# Binder substitutions against a Ruminococcus DUF6985 protein

The target is a DUF6985 domain-containing protein from Ruminococcus.

Target sequence: MSLINKLDVDENGCWSEGTFESKSLYKGKMRTVLFSEDSAAGEYAEKCVAHYNGLSDKPEMCEAIQQGLEKFFLYMYDAWGEMDIYDDIADSLEPVMEGYKSGKKLVSYLSDPTLYVYPNDGHEDEIGYTIEWECPWEPEHQCLIVIRGDEVRYVGTSDGLDPWCGDDEYYCIWDDED

Starting binder: MRELIEELEEKLRNSDPEDTVELLFETAIELLESGADRPDIMYELARLAGEAGGPSARNARTFAIFAIRTAFRELRQ

Here is the predicted structure of the unmutated complex.
């Protein structure tokens, strides 16, 4: 039984897209995009969606996501606090800070996610996807989570990274002290 | 980066909607080669894809991701 509801090729023939019921980091109907027109790639997309829906059962991955979001959010919160336009974004930031301090998961403040599936020739048995989110602490550049296998490779701004980049390409400015 | 974005704006205004993907891809390559910051590239390409109208307006962020992904793969070769 397919998890993805109706994978259709986009009007320009560049990707396929559909929806699925997200039961993990986001709850509800969620968009997925598959970067391939290969008929076998639909099965790969099903594996990626199934992996994503199983994330609640992978506490080490959930913790890595939370730690990445903590670094991203706290960096942005501090940066916005130093800028002339803080009042423009404060209504978005302060509820998140209050929730974070009370123990809420930062992923719960992200919205409108899309799961992007990246088939890679020669790696058909290896999970590779990203999740892009609207993000209240980065409204212009969004939030991206990059997943390969059972590893969270990146949590940061949406800058076009995919699961198959070299290790040195997953740079976040807030990790300079590493 | 400003000059390249202004050039893309002009090209999109003066071209058919079916040329949007190619124009975004070509501009993404130039922006990446110029050393522009990748999140800023994503933001501008998504904005311009959305403003161009037609099919690209519905999937503006997806077009930007597709263009940058394609440009990254081209430049790594």
């Amino acid at each position: 039984m397919s998890l993805i509801n109706k994978l259709d090729v986009d009007e320009n023939g560049c990707w396929s897209e559909g929806t699925f019921e997200s039961k993990s980091l986001y709850k509800g109907k969620m968009r997925t995009v598959l970067f391939s027109e290969d008929s076998a790639a639909g099965e790969y997309a099903e594996k990626c969606v199934a992996h994503y829906n199983g994330l609640s059962d992978k506490p080490e991955m959930c913790e890595a996501i939370q730690q990445g979001l903590e670094k991203f959010f706290l960096y942005m919160y501090d940066a916005w606090g130093e800028m002339d336009i803080y009042d423009d974004i404060a209504d978005s930031l302060e509820p998140v800070m209050e929730g974070y301090k009370s123990g809420k998961k930062l992923v719960s403040y992200l919205s409108d996610p899309t799961l992007y599936v990246y088939p890679n020739d020669g790696h058909e048995d290896e999970i590779g996807y990203t999740i892009e989110w609207e993000c209240p602490w980065e409204p212009e550049h969004q939030c991206l989570i990059v997943i390969r296998g059972d590893e969270v490779r990146y949590v940061g701004t949406s800058d076009g990274l995919d699961p198959w980049c070299g290790d040195d390409e997953y740079y976040c400015i807030w990790d300079d002290e590493d | 980066m400003r000059e390249l974005i202004e050039e893309l704006e002009e090209k999109l205004r003066n071209s058919d909607p079916e040329d949007t993907v190619e124009l975004l891809f070509e501009t993404a390559i130039e922006l990446l080669e110029s050393g522009a910051d990748r999140p800023d590239i994503m933001y501008e390409l998504a904005r311009l894809a959305g403003e161009a109208g037609g099919p690209s307006a519905r999937n503006a962020r997806t077009f930007a991701i597709f263009a940058i992904r394609t440009a990254f793969r081209e430049l790594r070769q």

All structures and binding effects described here are computed, and only experiments could confirm them.

## N59H/F66H

With N59H/F66H, both in the binder's helix 4, predicted binding is reduced. Binder N59 hydrogen-bonds to target R31, whereas H59 bonds to target T114 and lies against W15, V33 and Y116. Binder F66 rests on target C14, W15 and F35, but the more polar H66 sits by target Y118 and G160 and hydrogen-bonds to D162. The whole binder docks differently, and neither substitution can be blamed alone. The starting design remains the incumbent, the best so far and the parent of the next mutant.

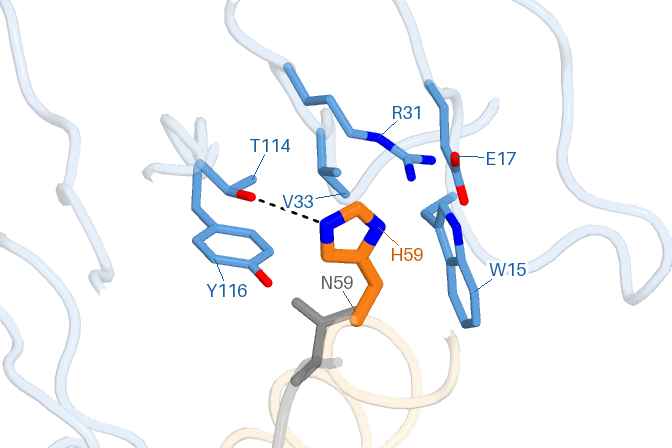
N59H near target W15, R31 and T114, with the old binder laid onto the new pose, the old side chain gray, the new one orange and target residues blue. Here and below, any dashes link polar atoms that lie close in one sampled model; some don't hold up in repeat predictions, and the text doesn't count them.

## P39A

P39A, in helix 3, is predicted to be helpful. The proline touches target H141, T157 and D159, while alanine keeps only H141, so the contacts do not explain the gain. Alanine generally suits a helix better than proline does, which may matter here. This mutant becomes the incumbent.

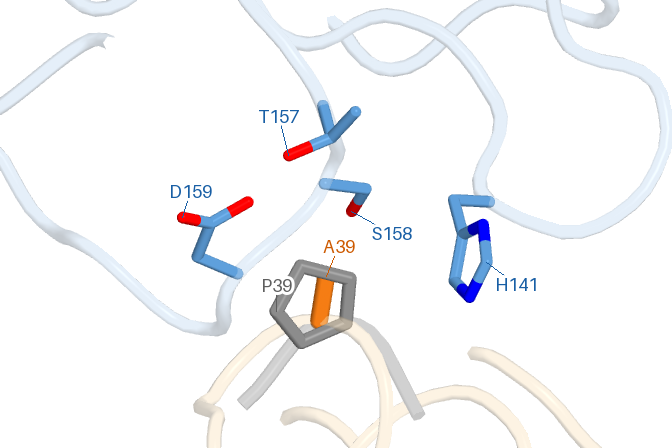
P39A beside target H141, T157 and D159.

## R38Y

The modelled interaction gets weaker with R38Y. From helix 3, the arginine lies against target D159 and forms a salt bridge with target E169. Tyrosine only grazes E169, and the binder shifts. A neutral ring is probably a poor match for this acidic patch, and R38 stays.

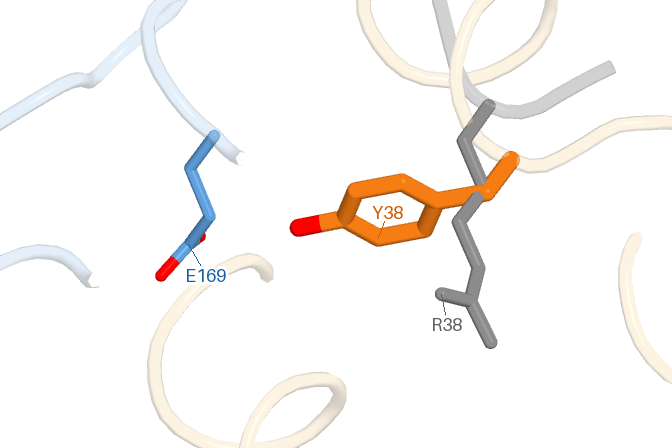
R38Y and target E169, with the old binder laid onto the new pose.

## M42I/I65D

M42I/I65D is expected to hurt badly. In helix 3, I42 keeps methionine's contact with target D159 but loses G160. In helix 4, I65 covers the target's aromatic F35 and Y116, whereas D65 trades that packing for a hydrogen bond to Y116 and brings a negative charge close to target E132. Among other losses, binder R38 gives up its salt bridge.

Charge repulsion and lost hydrophobic packing are plausible causes, although the two substitutions are not tested separately. Neither is kept.

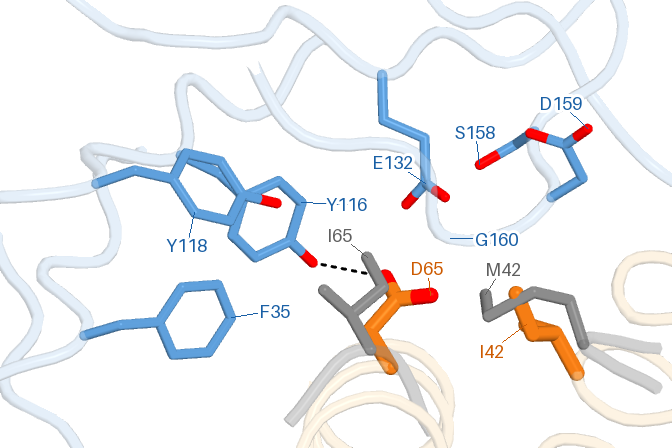
M42I/I65D with target F35, Y116, E132, D159 and G160.

## F66Y

F66Y leaves predicted binding essentially unchanged. The ring, now carrying a hydroxyl, moves from target C14, W15 and F35 to Y118, P119 and D162. Binder N59 gains a hydrogen bond to target E17 and binder R73 a salt bridge with target D162, while binder V21, M42 and R61 lose some packing. The gains and losses may cancel. The P39A design remains the incumbent.

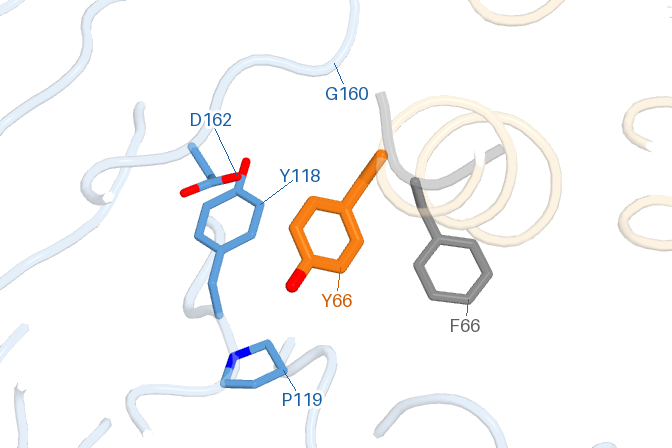
F66Y near target Y118, P119 and D162, with the old binder laid onto the new pose.

## R61Y

R61Y, in helix 4, is predicted to be harmful. Arginine makes a salt bridge with target E132 and a hydrogen bond to target Q142. Tyrosine finds no lasting partner, and the binder sits differently. Losing the charge pair is a likely cause, and the incumbent stands.

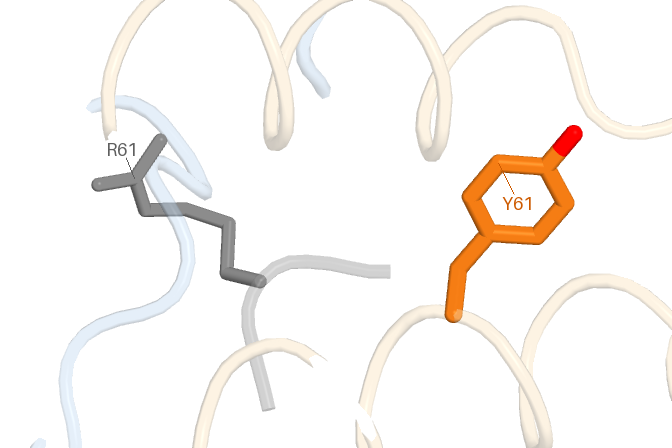
R61Y, with the old binder laid onto the new pose and no target residue near enough to draw.

## T62W

T62W is predicted to be harmless, though no improvement. The small threonine in helix 4 nestles against target W15, V33 and Y116 and hydrogen-bonds to R31 and Y116. With tryptophan the binder adopts another pose, in which the ring meets target F35, Y116, D159 and G160 and hydrogen-bonds to E132. Similar outcomes can thus hide quite different interfaces. T62 is retained.

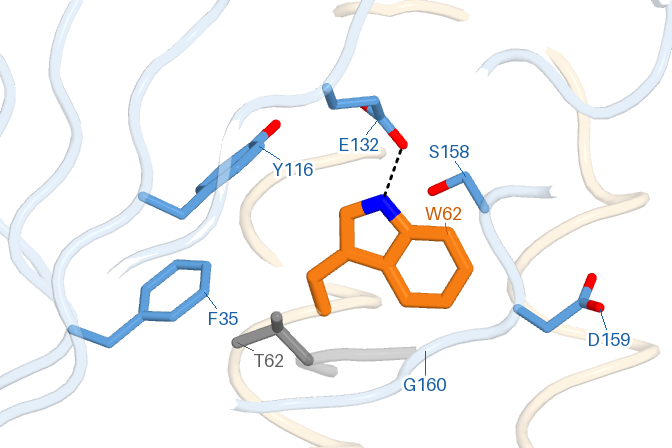
T62W among target F35, Y116, E132 and D159, with the old binder laid onto the new pose.

## F63A

Predicted binding is improved by F63A, in helix 4. Phenylalanine touches target N12 and W15, while alanine reaches only W15, and binder M42 also loses touch with target G160. These losses do not account for the benefit, though the large ring may have been crowding the target's loop. The incumbent is now P39A/F63A.

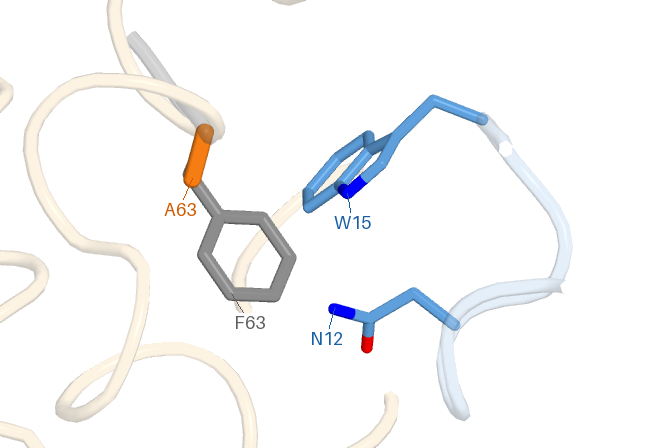
F63A beside target N12 and W15.

## F66Y on the P39A/F63A background

On the new incumbent, F66Y makes no appreciable difference to the modelled interaction. This time tyrosine stays where phenylalanine sits, against target C14, W15 and F35. The aromatic ring seems to do the work, with the hydroxyl adding little, and F66 is kept.

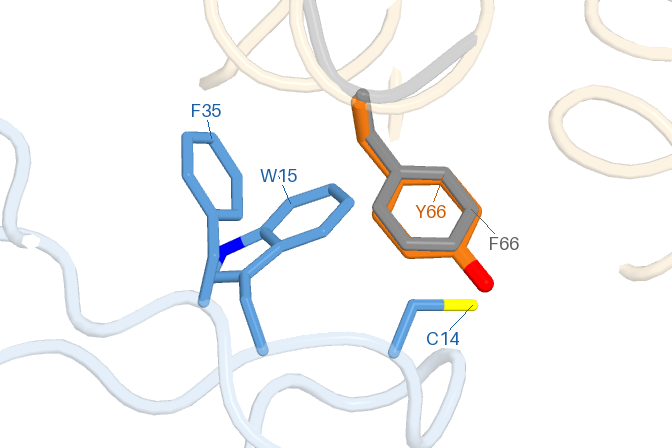
F66Y with target C14, W15 and F35.

## N59I

N59I makes the modelled interaction much weaker. In the incumbent, the asparagine hydrogen-bonds to target E17 and R31. Isoleucine's side chain cannot do so, and it settles against target W15, V33 and Y116 in an altered pose. Binder H59 met those same residues earlier, which suggests that packing there is a poor exchange for asparagine's polar contacts. The substitution is dropped.

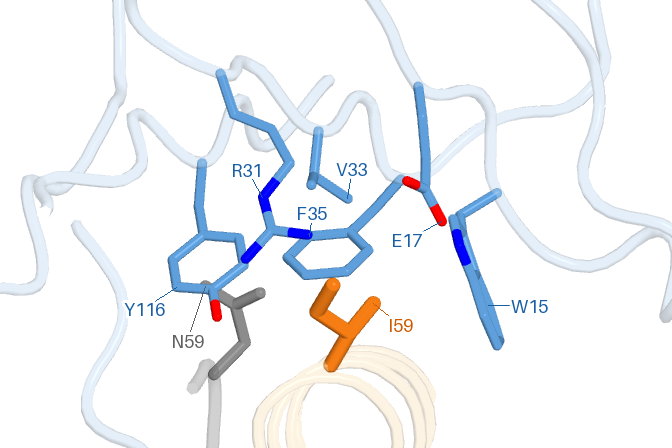
N59I near target W15, E17, R31, V33 and Y116, with the old binder laid onto the new pose.

## T62H

T62H is predicted to be very harmful. Threonine's hydrogen bonds to target R31 and Y116 disappear, as does its packing with W15 and V33. The binder repositions, placing histidine against target F35 and Y116 with a hydrogen bond to E132. Tryptophan made similar contacts but also reached target D159, so it may have compensated better, albeit on a different parent. The incumbent holds.

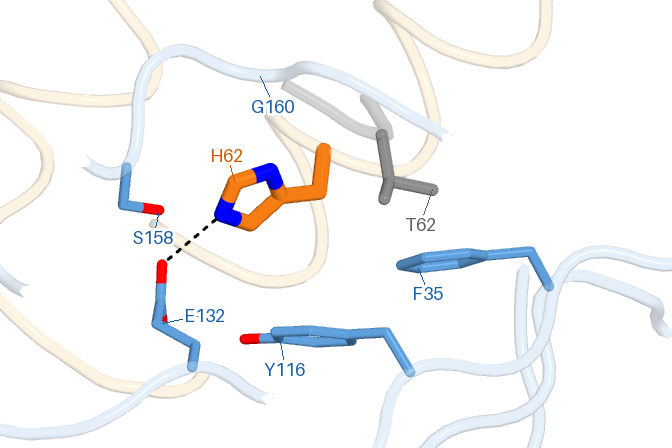
T62H by target F35, Y116 and E132, with the old binder laid onto the new pose.

## R61Y on the P39A/F63A background

In this background, R61Y sharply reduces predicted binding. Arginine's salt bridge with target E132 and its packing against Q142 are lost, tyrosine holds no stable contact, and the pose changes again. Seeing the same direction on two parents strengthens the case for R61, which stays.

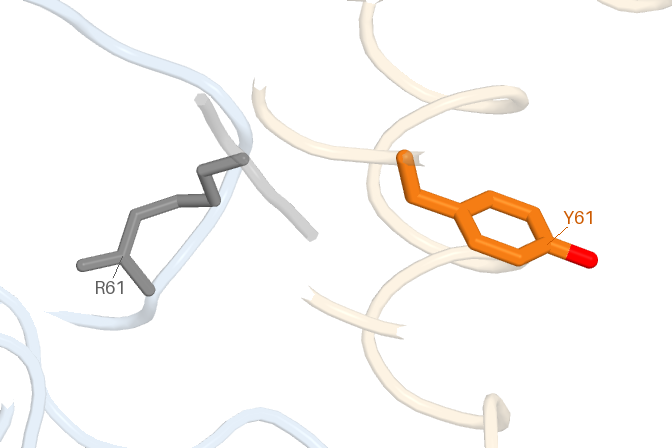
R61Y, with the old binder laid onto the new pose and no target residue within drawing range.

## R38K

R38K is expected neither to help nor to hurt. Lysine stays against target D159 but gives up arginine's contact with target L161 and its salt bridge with E169. Set beside R38Y, this suggests that a flexible, positive side chain near the acidic patch matters more than that particular bridge. The incumbent keeps its arginine.

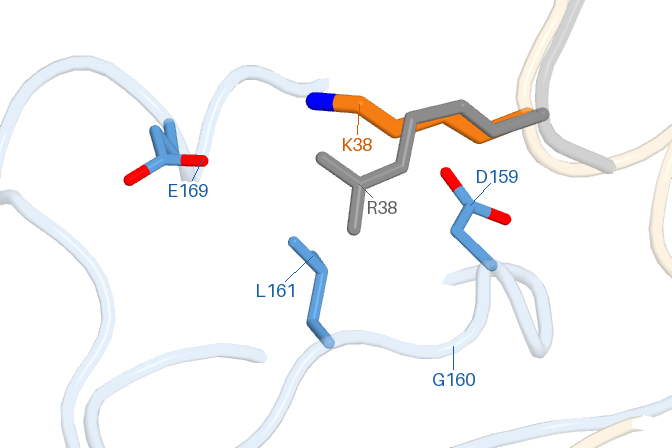
R38K with target D159, L161 and E169.

## T62F

Predicted binding is greatly reduced with T62F. Phenylalanine keeps threonine's target neighbours W15, V33 and Y116 and adds E17, but it has no hydroxyl to bond with R31 and Y116. Binder N59 also loses its hydrogen bond to target R31, while binder R76 picks up contact with target C165. The added packing apparently fails to repay the lost polar contacts, and T62 remains.

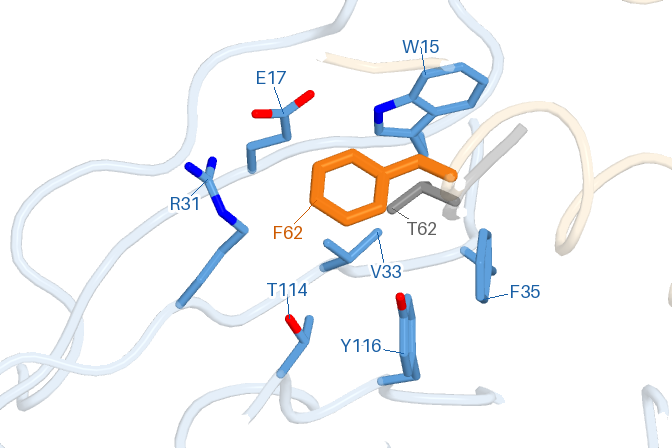
T62F among target W15, E17, R31, V33 and Y116.

## R61L

R61L is expected to hurt. Leucine still touches target E132 but cannot pair with its charge, and it no longer reaches Q142. A new contact appears between binder R58 and target R31. Both leucine and tyrosine at binder position 61 forfeit the salt bridge, so the charge probably matters more than simply filling the space. The incumbent is unchanged.

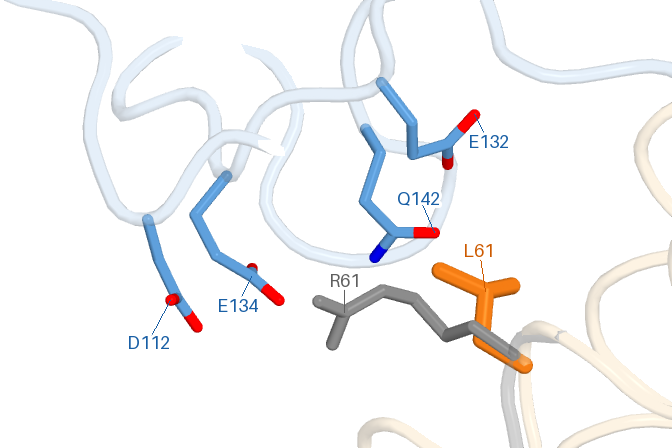
R61L near target E132 and Q142.

## I68W

With I68W, in helix 4, the modelled interaction gets weaker. Isoleucine only brushes target D159 and G160, and tryptophan lies fully against them. However, binder M42 loses contact with target D159, and binder R61 with target Q142. The bulky ring may gain its place at the expense of other side chains. I68 is kept.

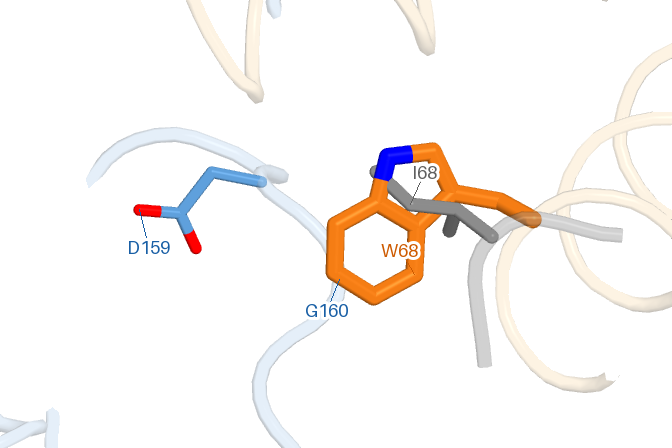
I68W beside target D159 and G160.

## M42L/P55M

The modelled interaction gets stronger with M42L/P55M. In helix 3, leucine keeps methionine's contact with target D159 and adds S158. In the binder's loop, P55 rests against target E11, whereas M55 merely skims target N12. Binder A39 now reaches target D159 and binder R58 meets target R31, although binder N59 loses its hydrogen bond to R31.

A closer fit of helix 3 along the target's loop could explain the gain, but neither substitution is tested alone. Both are carried forward.

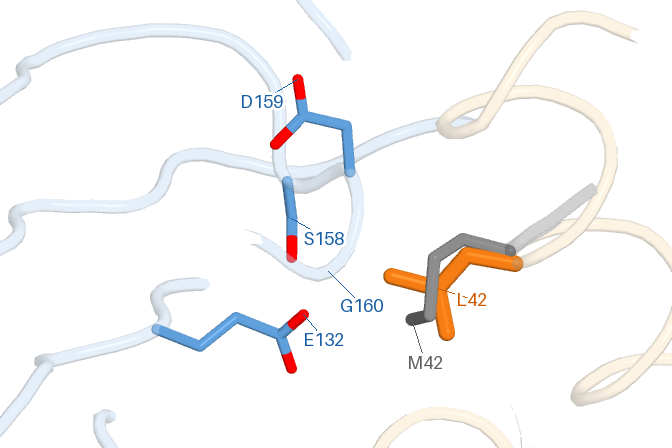
M42L with target E132, S158, D159 and G160.

## P39A/M42L/P55M/F63A

The best design of the series carries P39A/M42L/P55M/F63A. Its predicted binding is greatly improved over the start, and its interface is modelled with confidence.

Final binder: MRELIEELEEKLRNSDPEDTVELLFETAIELLESGADRADILYELARLAGEAGGMSARNARTAAIFAIRTAFRELRQ

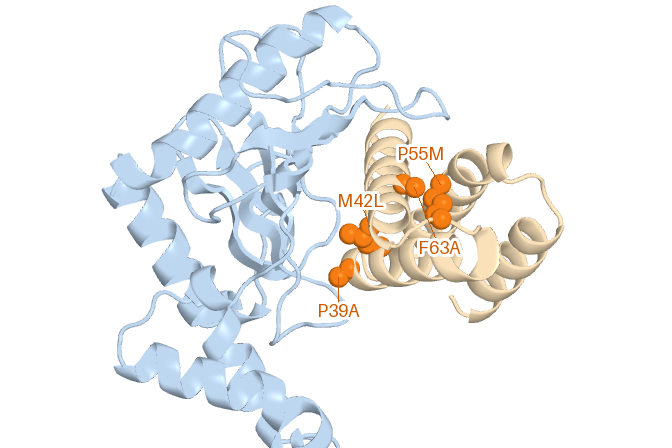
The whole final complex, with the target pale blue, the binder pale orange and the side chains of P39A/M42L/P55M/F63A as orange spheres.

## What this target wants from a binder

The predictions favor a helix 4 that combines hydrophobic packing with well-placed polar groups. Binder T62 fits against target W15 and V33 while hydrogen-bonding to R31 and Y116. A hydrophobic I65 and an aromatic residue at binder position 66, either phenylalanine or tyrosine, cover the patch around target F35. Asparagine is preferred to isoleucine at binder position 59, although its bond to target R31 appears dispensable.

Around this core, the models favor positive side chains facing the target's acidic residues. Binder R61, paired with target E132, has the best support, and binder position 38 accepts arginine or lysine. Binder R69 and R73 pair with target D162, and binder R76 with target E169, but no mutant tests them. Alanine is favored at binder positions 39 and 63, and L42 and M55 are supported only as a pair.

The predictions argue against removing the charge at binder positions 38 or 61, placing tryptophan at 68, or putting histidine or phenylalanine at 62, where tryptophan only breaks even in another pose. An acidic residue at binder position 65 and histidine at 66 also look risky, though each appears only in a double mutant.